# Side-chain changes in a nanobody against a Cohnella helix-turn-helix protein

A helical glutamate, set between a proline and a histidine on the target's surface, marks the site studied here on a helix-turn-helix protein from Cohnella. The binder is a 113-residue nanobody.

Target: MDGKGNPLGGGCIPAVLEHLHRAYRRPVDIGELAGLVHHSPNYLRSLFKQHTGRTVLEYVHGLRIEEAKRLLREGKHTVTEIGRIVGFRDLHYFSKKFKRSVGLSPKRFGECRPSYYRLNQ

Starting nanobody: DVQLQASGGGSVQAGGSLRLSCVASQNISRFKLLGWYRQVPGSQRERVALIAIAFINYAGSVEGRFTISRDNAKNSIYLQMNNLKPEDSAVYYCRAINGGDYWGQGTQVTVSS

Co-folded model of the target and the binder:
Amino acid sequence: MDGKGNPLGGGCIPAVLEHLHRAYRRPVDIGELAGLVHHSPNYLRSLFKQHTGRTVLEYVHGLRIEEAKRLLREGKHTVTEIGRIVGFRDLHYFSKKFKRSVGLSPKRFGECRPSYYRLNQ
Amino acid sequence: DVQLQASGGGSVQAGGSLRLSCVASQNISRFKLLGWYRQVPGSQRERVALIAIAFINYAGSVEGRFTISRDNAKNSIYLQMNNLKPEDSAVYYCRAINGGDYWGQGTQVTVSS
């Protein structure tokens, strides 16, 4: 262990999570993250999966999708704008990921009333 | 903007307990990462506890003694602190993260021997 009492490994995951939750709207680079916490990319990948149950990319996409749901419910932006705001560069990819995660396309989700799956609101 | 109001600090003897609360001005369900941090004068803020959807993490020095929790219905996060030690004395801050950082004003915890 180093002189600061930090074990190698698991101690860095909180810092990675803090960064991802702050910056998920921007492109994510595993090399940059690994450098931030002074680990190799391969070690960080396996440690992150071990502690969160997800790959870094899966985690980031989840954050983007949750924020997209919020923005769609607000009704102030188009589907195209929301995809871009939350960090997707490819709108077809955004729609595909959103539908896989939520069960509805972004357009259909945005048309639903606050009761989510209740019609005629 | 989100406003966070921390409370529950105070003075307690070593071995005692305190429960910190942090109330948000907006629905905290939008924040997928919440935490408690602490700072003594002259030092950097240090992470004490984090809570995310499927992940909770504690600093090694507080593991087993502190518990972080959230109550979305009350718009609150909590830090239960048991078996307090003098080295736990600090200002405690709550934090919420979603595309940005939001910090509470802090609440003082003082643990006497």
């Amino acid at each position: 262990m180093d002189g600061k009492g930090n074990p190698l490994g698991g101690g860095c995951i909180p810092a990675v999570l803090e960064h991802l939750h702050r910056a998920y709207r921007r492109p994510v680079d595993i090399g940059e993250l690994a450098g931030l916490v002074h680990h190799s990319p391969n070690y960080l990948r396996s440690l992150f999966k071990q502690h969160t149950g997800r790959t870094v990319l899966e985690y980031v996409h989840g954050l983007r999708i949750e924020e997209a749901k919020r923005l769609l419910r607000e009704g102030k932006h188009t589907v195209t704008e929301i995809g871009r705001i939350v960090g997707f560069r490819d709108l077809h990819y955004f729609s595909k990921k959103f539908k896989r995660s939520v069960g509805l396309s972004p357009k259909r989700f945005g048309e639903c009333r606050p009761s989510y799956y209740r019609l005629n609101q | 903007d989100v406003q966070l109001q921390a409370s529950g600090g105070g003075s307690v003897q070593a071995g005692g307990s305190l429960r910190l609360s942090c109330v948000a001005s907006q629905n905290i369900s939008r924040f997928k990462l919440l935490g408690w941090y602490r700072q003594v004068p002259g030092s950097q803020r240090e992470r004490v506890a984090l809570i995310a959807i499927a992940f909770i993490n504690y600093a090694g020095s507080v593991e087993g003694r502190f518990t972080i929790s959230r109550d979305n219905a009350k718009n609150s996060i909590y830090l239960q602190m048991n078996n307090l030690k003098p080295e736990d004395s600090a200002v405690y801050y709550c934090r919420a993260i979603n595309g940005g950082d939001y910090w509470g004003q802090g609440t003082q915890v003082t643990v006497s021997s």

Both chains are numbered sequentially, without an antibody numbering scheme. All structures here are models, so every effect on binding is a prediction rather than a measurement.

In the starting complex, the glutamate, target E18, is met by binder Y37, R47 and R95. The nanobody also covers target P14, L17, H21 and R22 nearby, and reaches L63, E66, E67 and R70 on another helix.

## G99I and D101N

For the G99I and D101N mutant, predicted affinity falls sharply relative to the starting design. In CDR3, G99 forms a backbone-to-backbone hydrogen bond with target H21, and D101 rests against target R22. The mutant docks differently, with I99 only grazing target P14 and E18, and N101 grazing P14. A branched side chain may distort the loop, or the lost charge may matter. Neither change is carried forward.

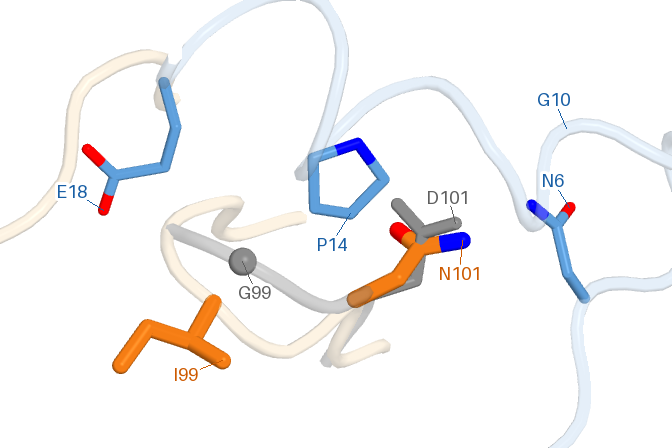
G99I and D101N near target P14 and E18, with the old binder laid onto the new pose, old side chains gray, new ones orange and target residues blue. In every panel, a dashed line is a polar contact in that particular model; the text counts only contacts that most of the models share.

## L33T

With L33T in CDR1, the modelled strength of binding persists. Leucine lies against target L17, E18 and H21, whereas threonine hydrogen-bonds to H21. Binder K32 gains contact with H21 but leaves target E66, and binder A52 meets L17. The new contacts plausibly offset the lost ones, and L33 stays.

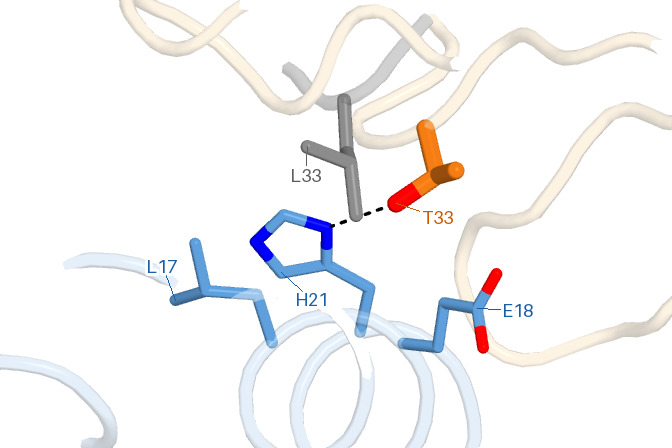
L33T beside target L17, E18 and H21.

## L50W and R95K

Introduced together, L50W and R95K give a severely compromised predicted affinity. L50 in CDR2 touches target P14, and R95 in CDR3 forms a salt bridge with target E18. The mutant has no reliably modelled position on the target. Tryptophan may crowd the proline, or lysine may fail to reproduce arginine's hydrogen bonds, and the pair is dropped.

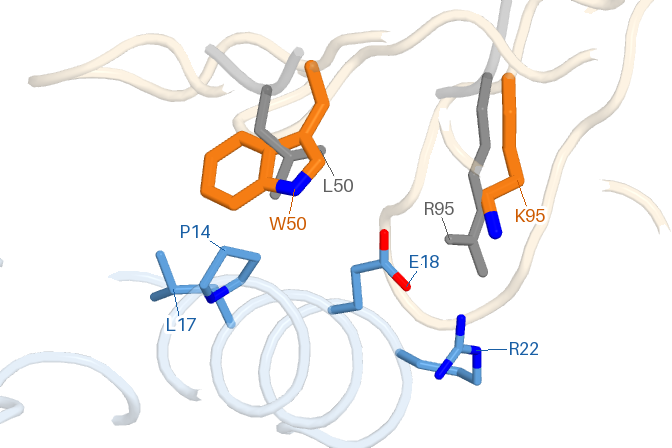
L50W and R95K with target P14, L17, E18 and R22.

## N98A

Per the model, N98A in CDR3 probably impairs recognition of the target. The asparagine hydrogen-bonds to target Y24 and E67, which a methyl group cannot do. The nanobody adopts another pose, with A98 just brushing target E18. The amide therefore seems to help locate the loop, and N98 is retained.

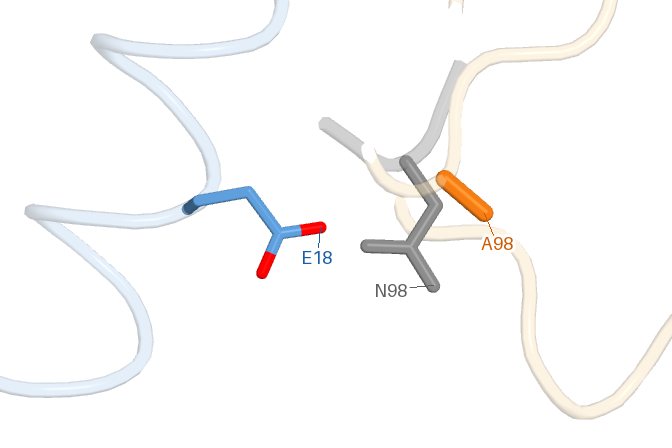
N98A near target E18, with the old binder laid onto the new pose.

## G100N

G100N is predicted to bind better than the starting design. Neither residue at this CDR3 position keeps steady contact with the target. Elsewhere, binder I53 gains contact with target Y59, and binder F55 with target P14. Any benefit is probably indirect, perhaps through the shape of the loop. This mutant becomes the best design so far.

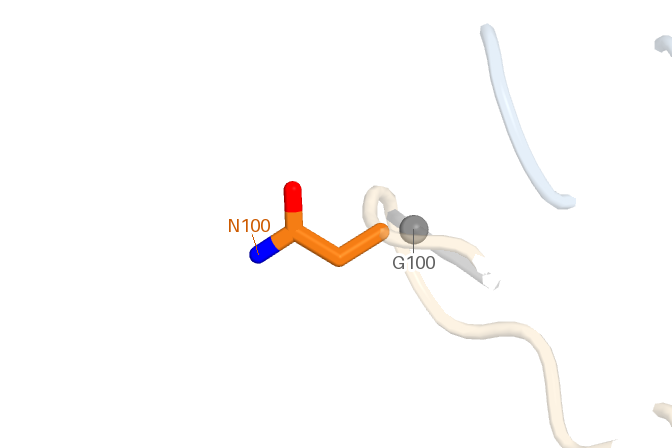
G100N, with no target residue close enough to be drawn.

## F55V and N98I

For the F55V and N98I mutant, computed affinity falls relative to the best design so far. F55 in CDR2 spans target I13, P14, L17 and H51, while the smaller valine reaches only target L17 and T52. I98 still touches target Y24 but lacks the hydrogen bonds to Y24 and E67. Either loss could outweigh a new contact between binder I53 and target L63. Both changes are set aside.

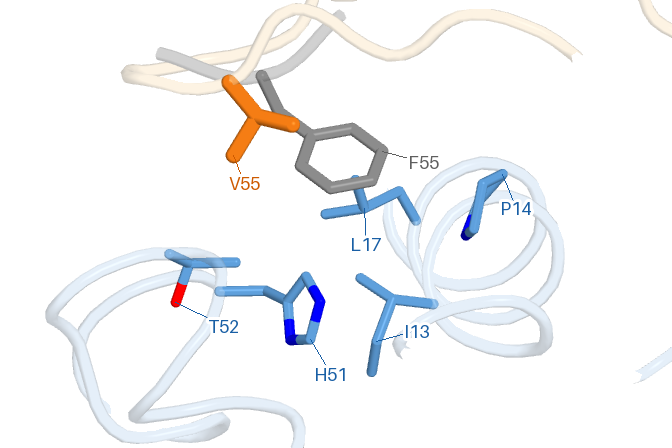
F55V among target I13, P14, L17, H51 and T52.

## I53K and I97H

With I53K and I97H, the expected strength of binding shrinks greatly. I53 in CDR2 leans on target Y59, and I97 in CDR3 lies across target E18, H21 and R22. No dependable complex emerges for the mutant. Both changes put polar groups where hydrocarbon met the target, but their effects cannot be separated, and neither is kept.

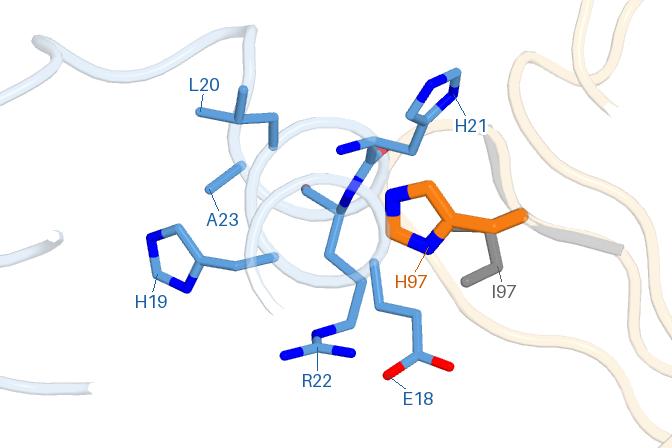
I97H near target E18, H21 and R22, with the mutant laid onto the earlier design's pose.

## N57L

Introduced into CDR2, N57L conserves the predicted affinity. Asparagine sits against target P14, whereas leucine only skims P14 and L17. Framework R47 gains packing with target A15 and E18, but the K32 salt bridge to target E66 is lost, as are the contacts of I53 with target Y59 and F55 with target I13. Added hydrophobicity brings no evident net gain, and N57 stays.

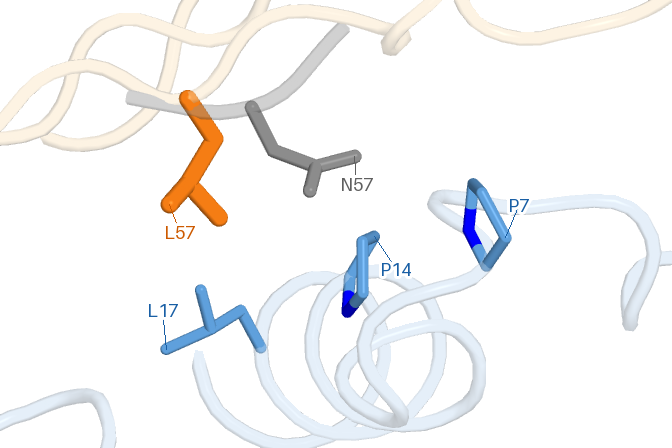
N57L near target P14 and L17.

## A54L

Per the model, A54L in CDR2 probably impairs recognition severely. Alanine makes only glancing contact with target H51 and T52. Leucine reaches the target's R54, while binder I53 loses target Y59 and binder F55 loses H51. Leucine may gain its own contact by displacing its neighbours, and it is not adopted.

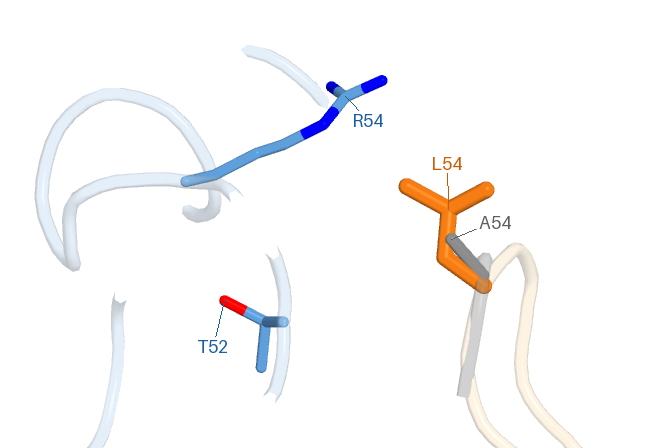
A54L beside target T52 and R54.

## L33Y and I97N

The L33Y and I97N mutant is predicted to bind far worse than the best design so far. L33 touches target L17 and H21, and I97 covers E18, H21 and R22 on the same helix. The model cannot place the mutant with confidence. Tyrosine could be too large, or asparagine too polar, and both are discarded.

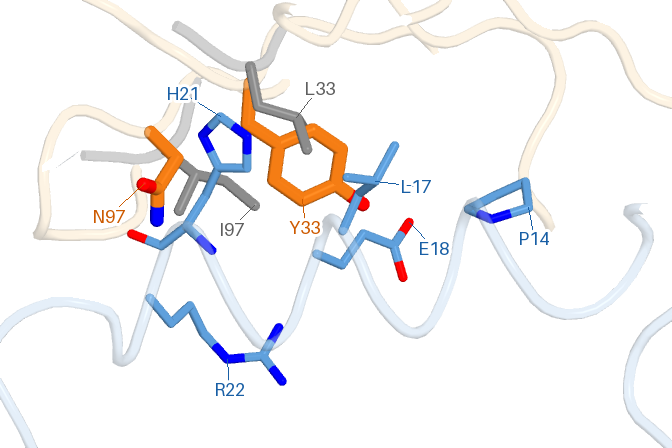
L33Y and I97N near target L17, E18, H21 and R22, with the mutant laid onto the earlier design's pose.

## L33V

For the L33V mutant, predicted affinity falls steeply. Valine keeps target H21 but no longer reaches L17. Binder K32 gains H21 and loses target L63 and E66, and binder R30 loses target R70, although binder L50 and A52 pick up E18 and L17. Size alone does not explain this, since threonine is tolerated in the starting design. Threonine's hydrogen bond may supply compensation that valine lacks. L33 remains.

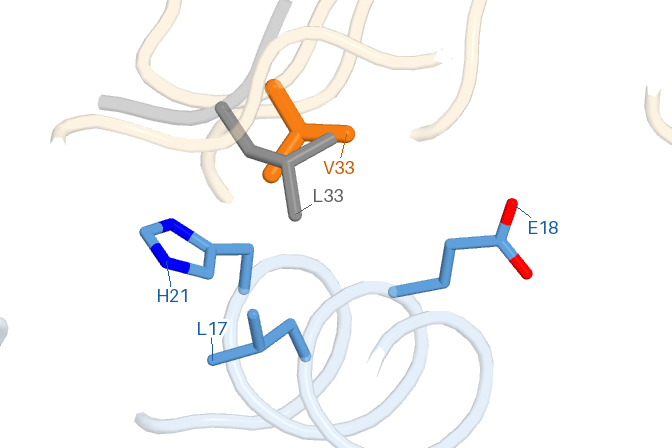
L33V beside target L17, E18 and H21.

## L33M

With L33M, the computed strength of binding holds. Methionine preserves leucine's contacts with target L17 and H21 and also touches E18, while binder I53 gains target L63. A long, flexible, nonpolar side chain appears to serve as well as leucine, and the best design so far is unchanged.

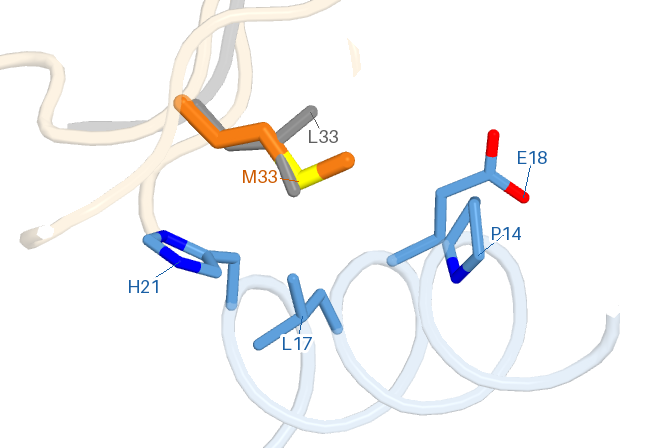
L33M with target P14, L17, E18 and H21.

## I53N and A54H

Introduced into CDR2, I53N and A54H improve the predicted affinity. N53 replaces isoleucine's nonpolar contact with target Y59 by a hydrogen bond. H54 has no lasting target contact, where alanine grazed target H51 and T52, and binder L50 gains target E18. The hydrogen bond is a plausible contributor, but neither change is tested alone. Both enter the best design so far.

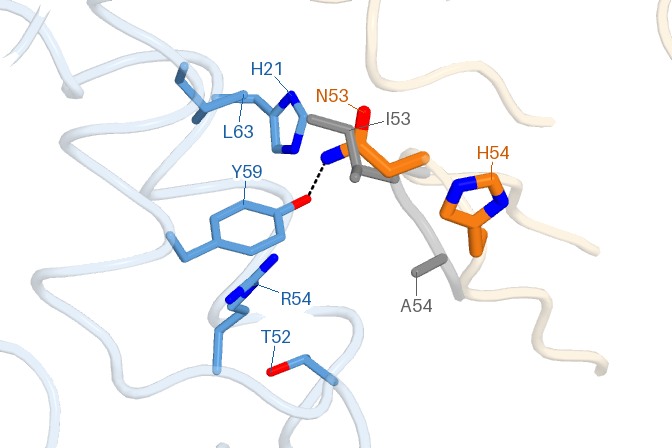
I53N and A54H near target T52, R54, Y59 and L63.

## F55S and G99E

Per the model, F55S and G99E probably impair recognition heavily. Serine removes the ring that covers target I13, P14, L17 and H51. Glutamate adds bulk and charge where the G99 backbone bonds to target H21. The mutant's placement is too uncertain to show which matters more, and neither change is kept.

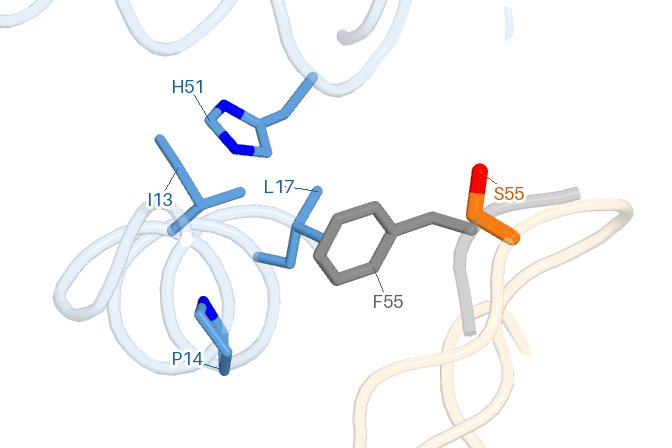
F55S near target I13, P14, L17 and H51, with the mutant laid onto the earlier design's pose.

## K32Y and H54G

The K32Y and H54G mutant is predicted to bind better than the best design so far. In CDR1, K32 lies against target L63 and E66. Tyrosine keeps both, extends to E67, and hydrogen-bonds to E67 and the E66 backbone. The binder's L33 backbone gains a hydrogen bond to target H21, while L50 loses target E18. Like histidine, G54 makes no steady contact. The contacts point to tyrosine, though glycine could help by relaxing CDR2. Both are carried forward.

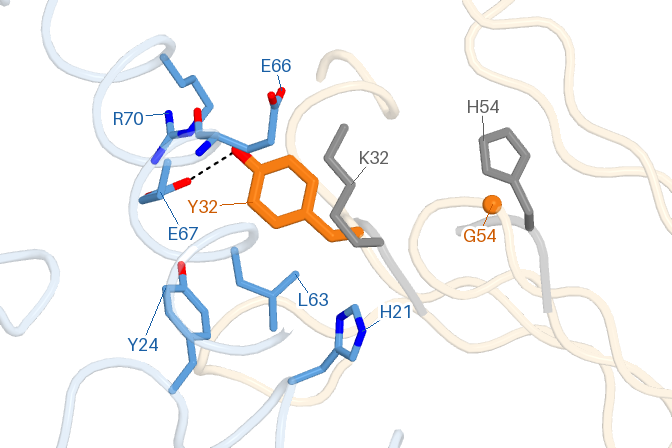
K32Y and H54G with target H21, L63, E66, E67 and R70.

## R95Y

For the R95Y mutant, modelled affinity drops far below that of the best design so far. Arginine forms a salt bridge with target E18, despite the like charge of target R22 nearby. With tyrosine the nanobody docks differently, and Y95 instead rests against target H51 and hydrogen-bonds to it. The salt bridge seems to anchor the original pose, and R95 is retained.

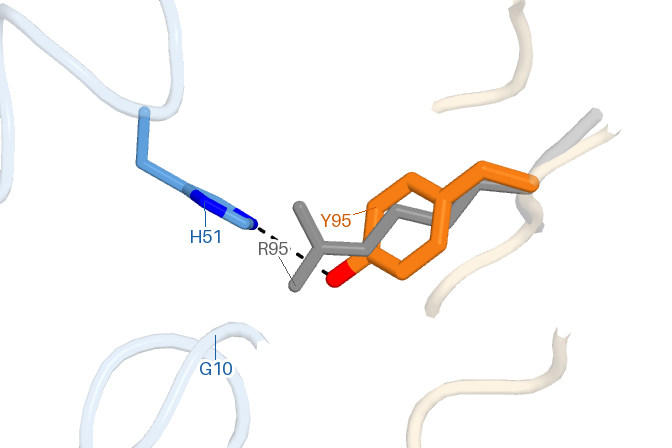
R95Y near target G10 and H51, with the old binder laid onto the new pose.

## The final design and what the target favors

The best design overall carries K32Y, I53N, A54G and G100N. It is predicted to bind far better than the start, with a confidently modelled interface.

Final nanobody: DVQLQASGGGSVQAGGSLRLSCVASQNISRFYLLGWYRQVPGSQRERVALIANGFINYAGSVEGRFTISRDNAKNSIYLQMNNLKPEDSAVYYCRAINGNDYWGQGTQVTVSS

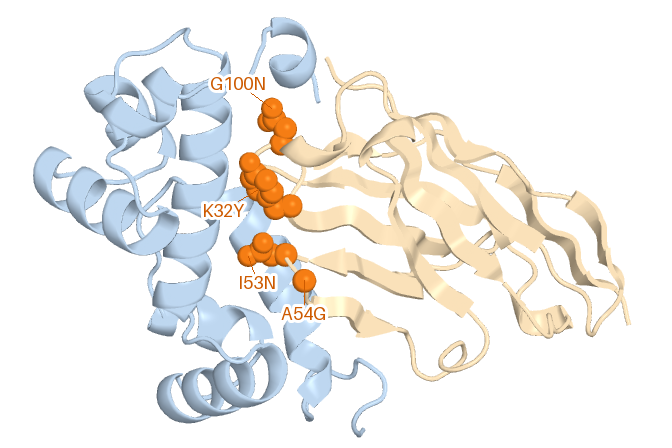
The whole final complex, with the target pale blue, the binder pale orange and side chains that differ from the start as orange spheres.

The predictions favor surrounding target E18 with positive charge and hydrogen-bond donors, supplied by binder R95, R47 and Y37, although only R95 is varied. Along the same helix they favor leucine or methionine at binder position 33, with threonine tolerated. They also support keeping F55 over target I13, L17 and H51, and I97 and G99 against H21, but those three residues are changed only in pairs with others.

Toward the edge of the site, the models favor an amide at binder position 98 for target Y24 and E67, and tyrosine at 32 for L63, E66 and E67. Asparagine suits 53, where in the final model it lies against target Y59 and L63 while the binder's A52 backbone takes the hydrogen bond to Y59. Asparagine at 100 appears to help without steadily touching the target.

The clearest changes to avoid, each predicted to weaken binding on its own, are valine at binder position 33, leucine at 54, tyrosine at 95 and alanine at 98.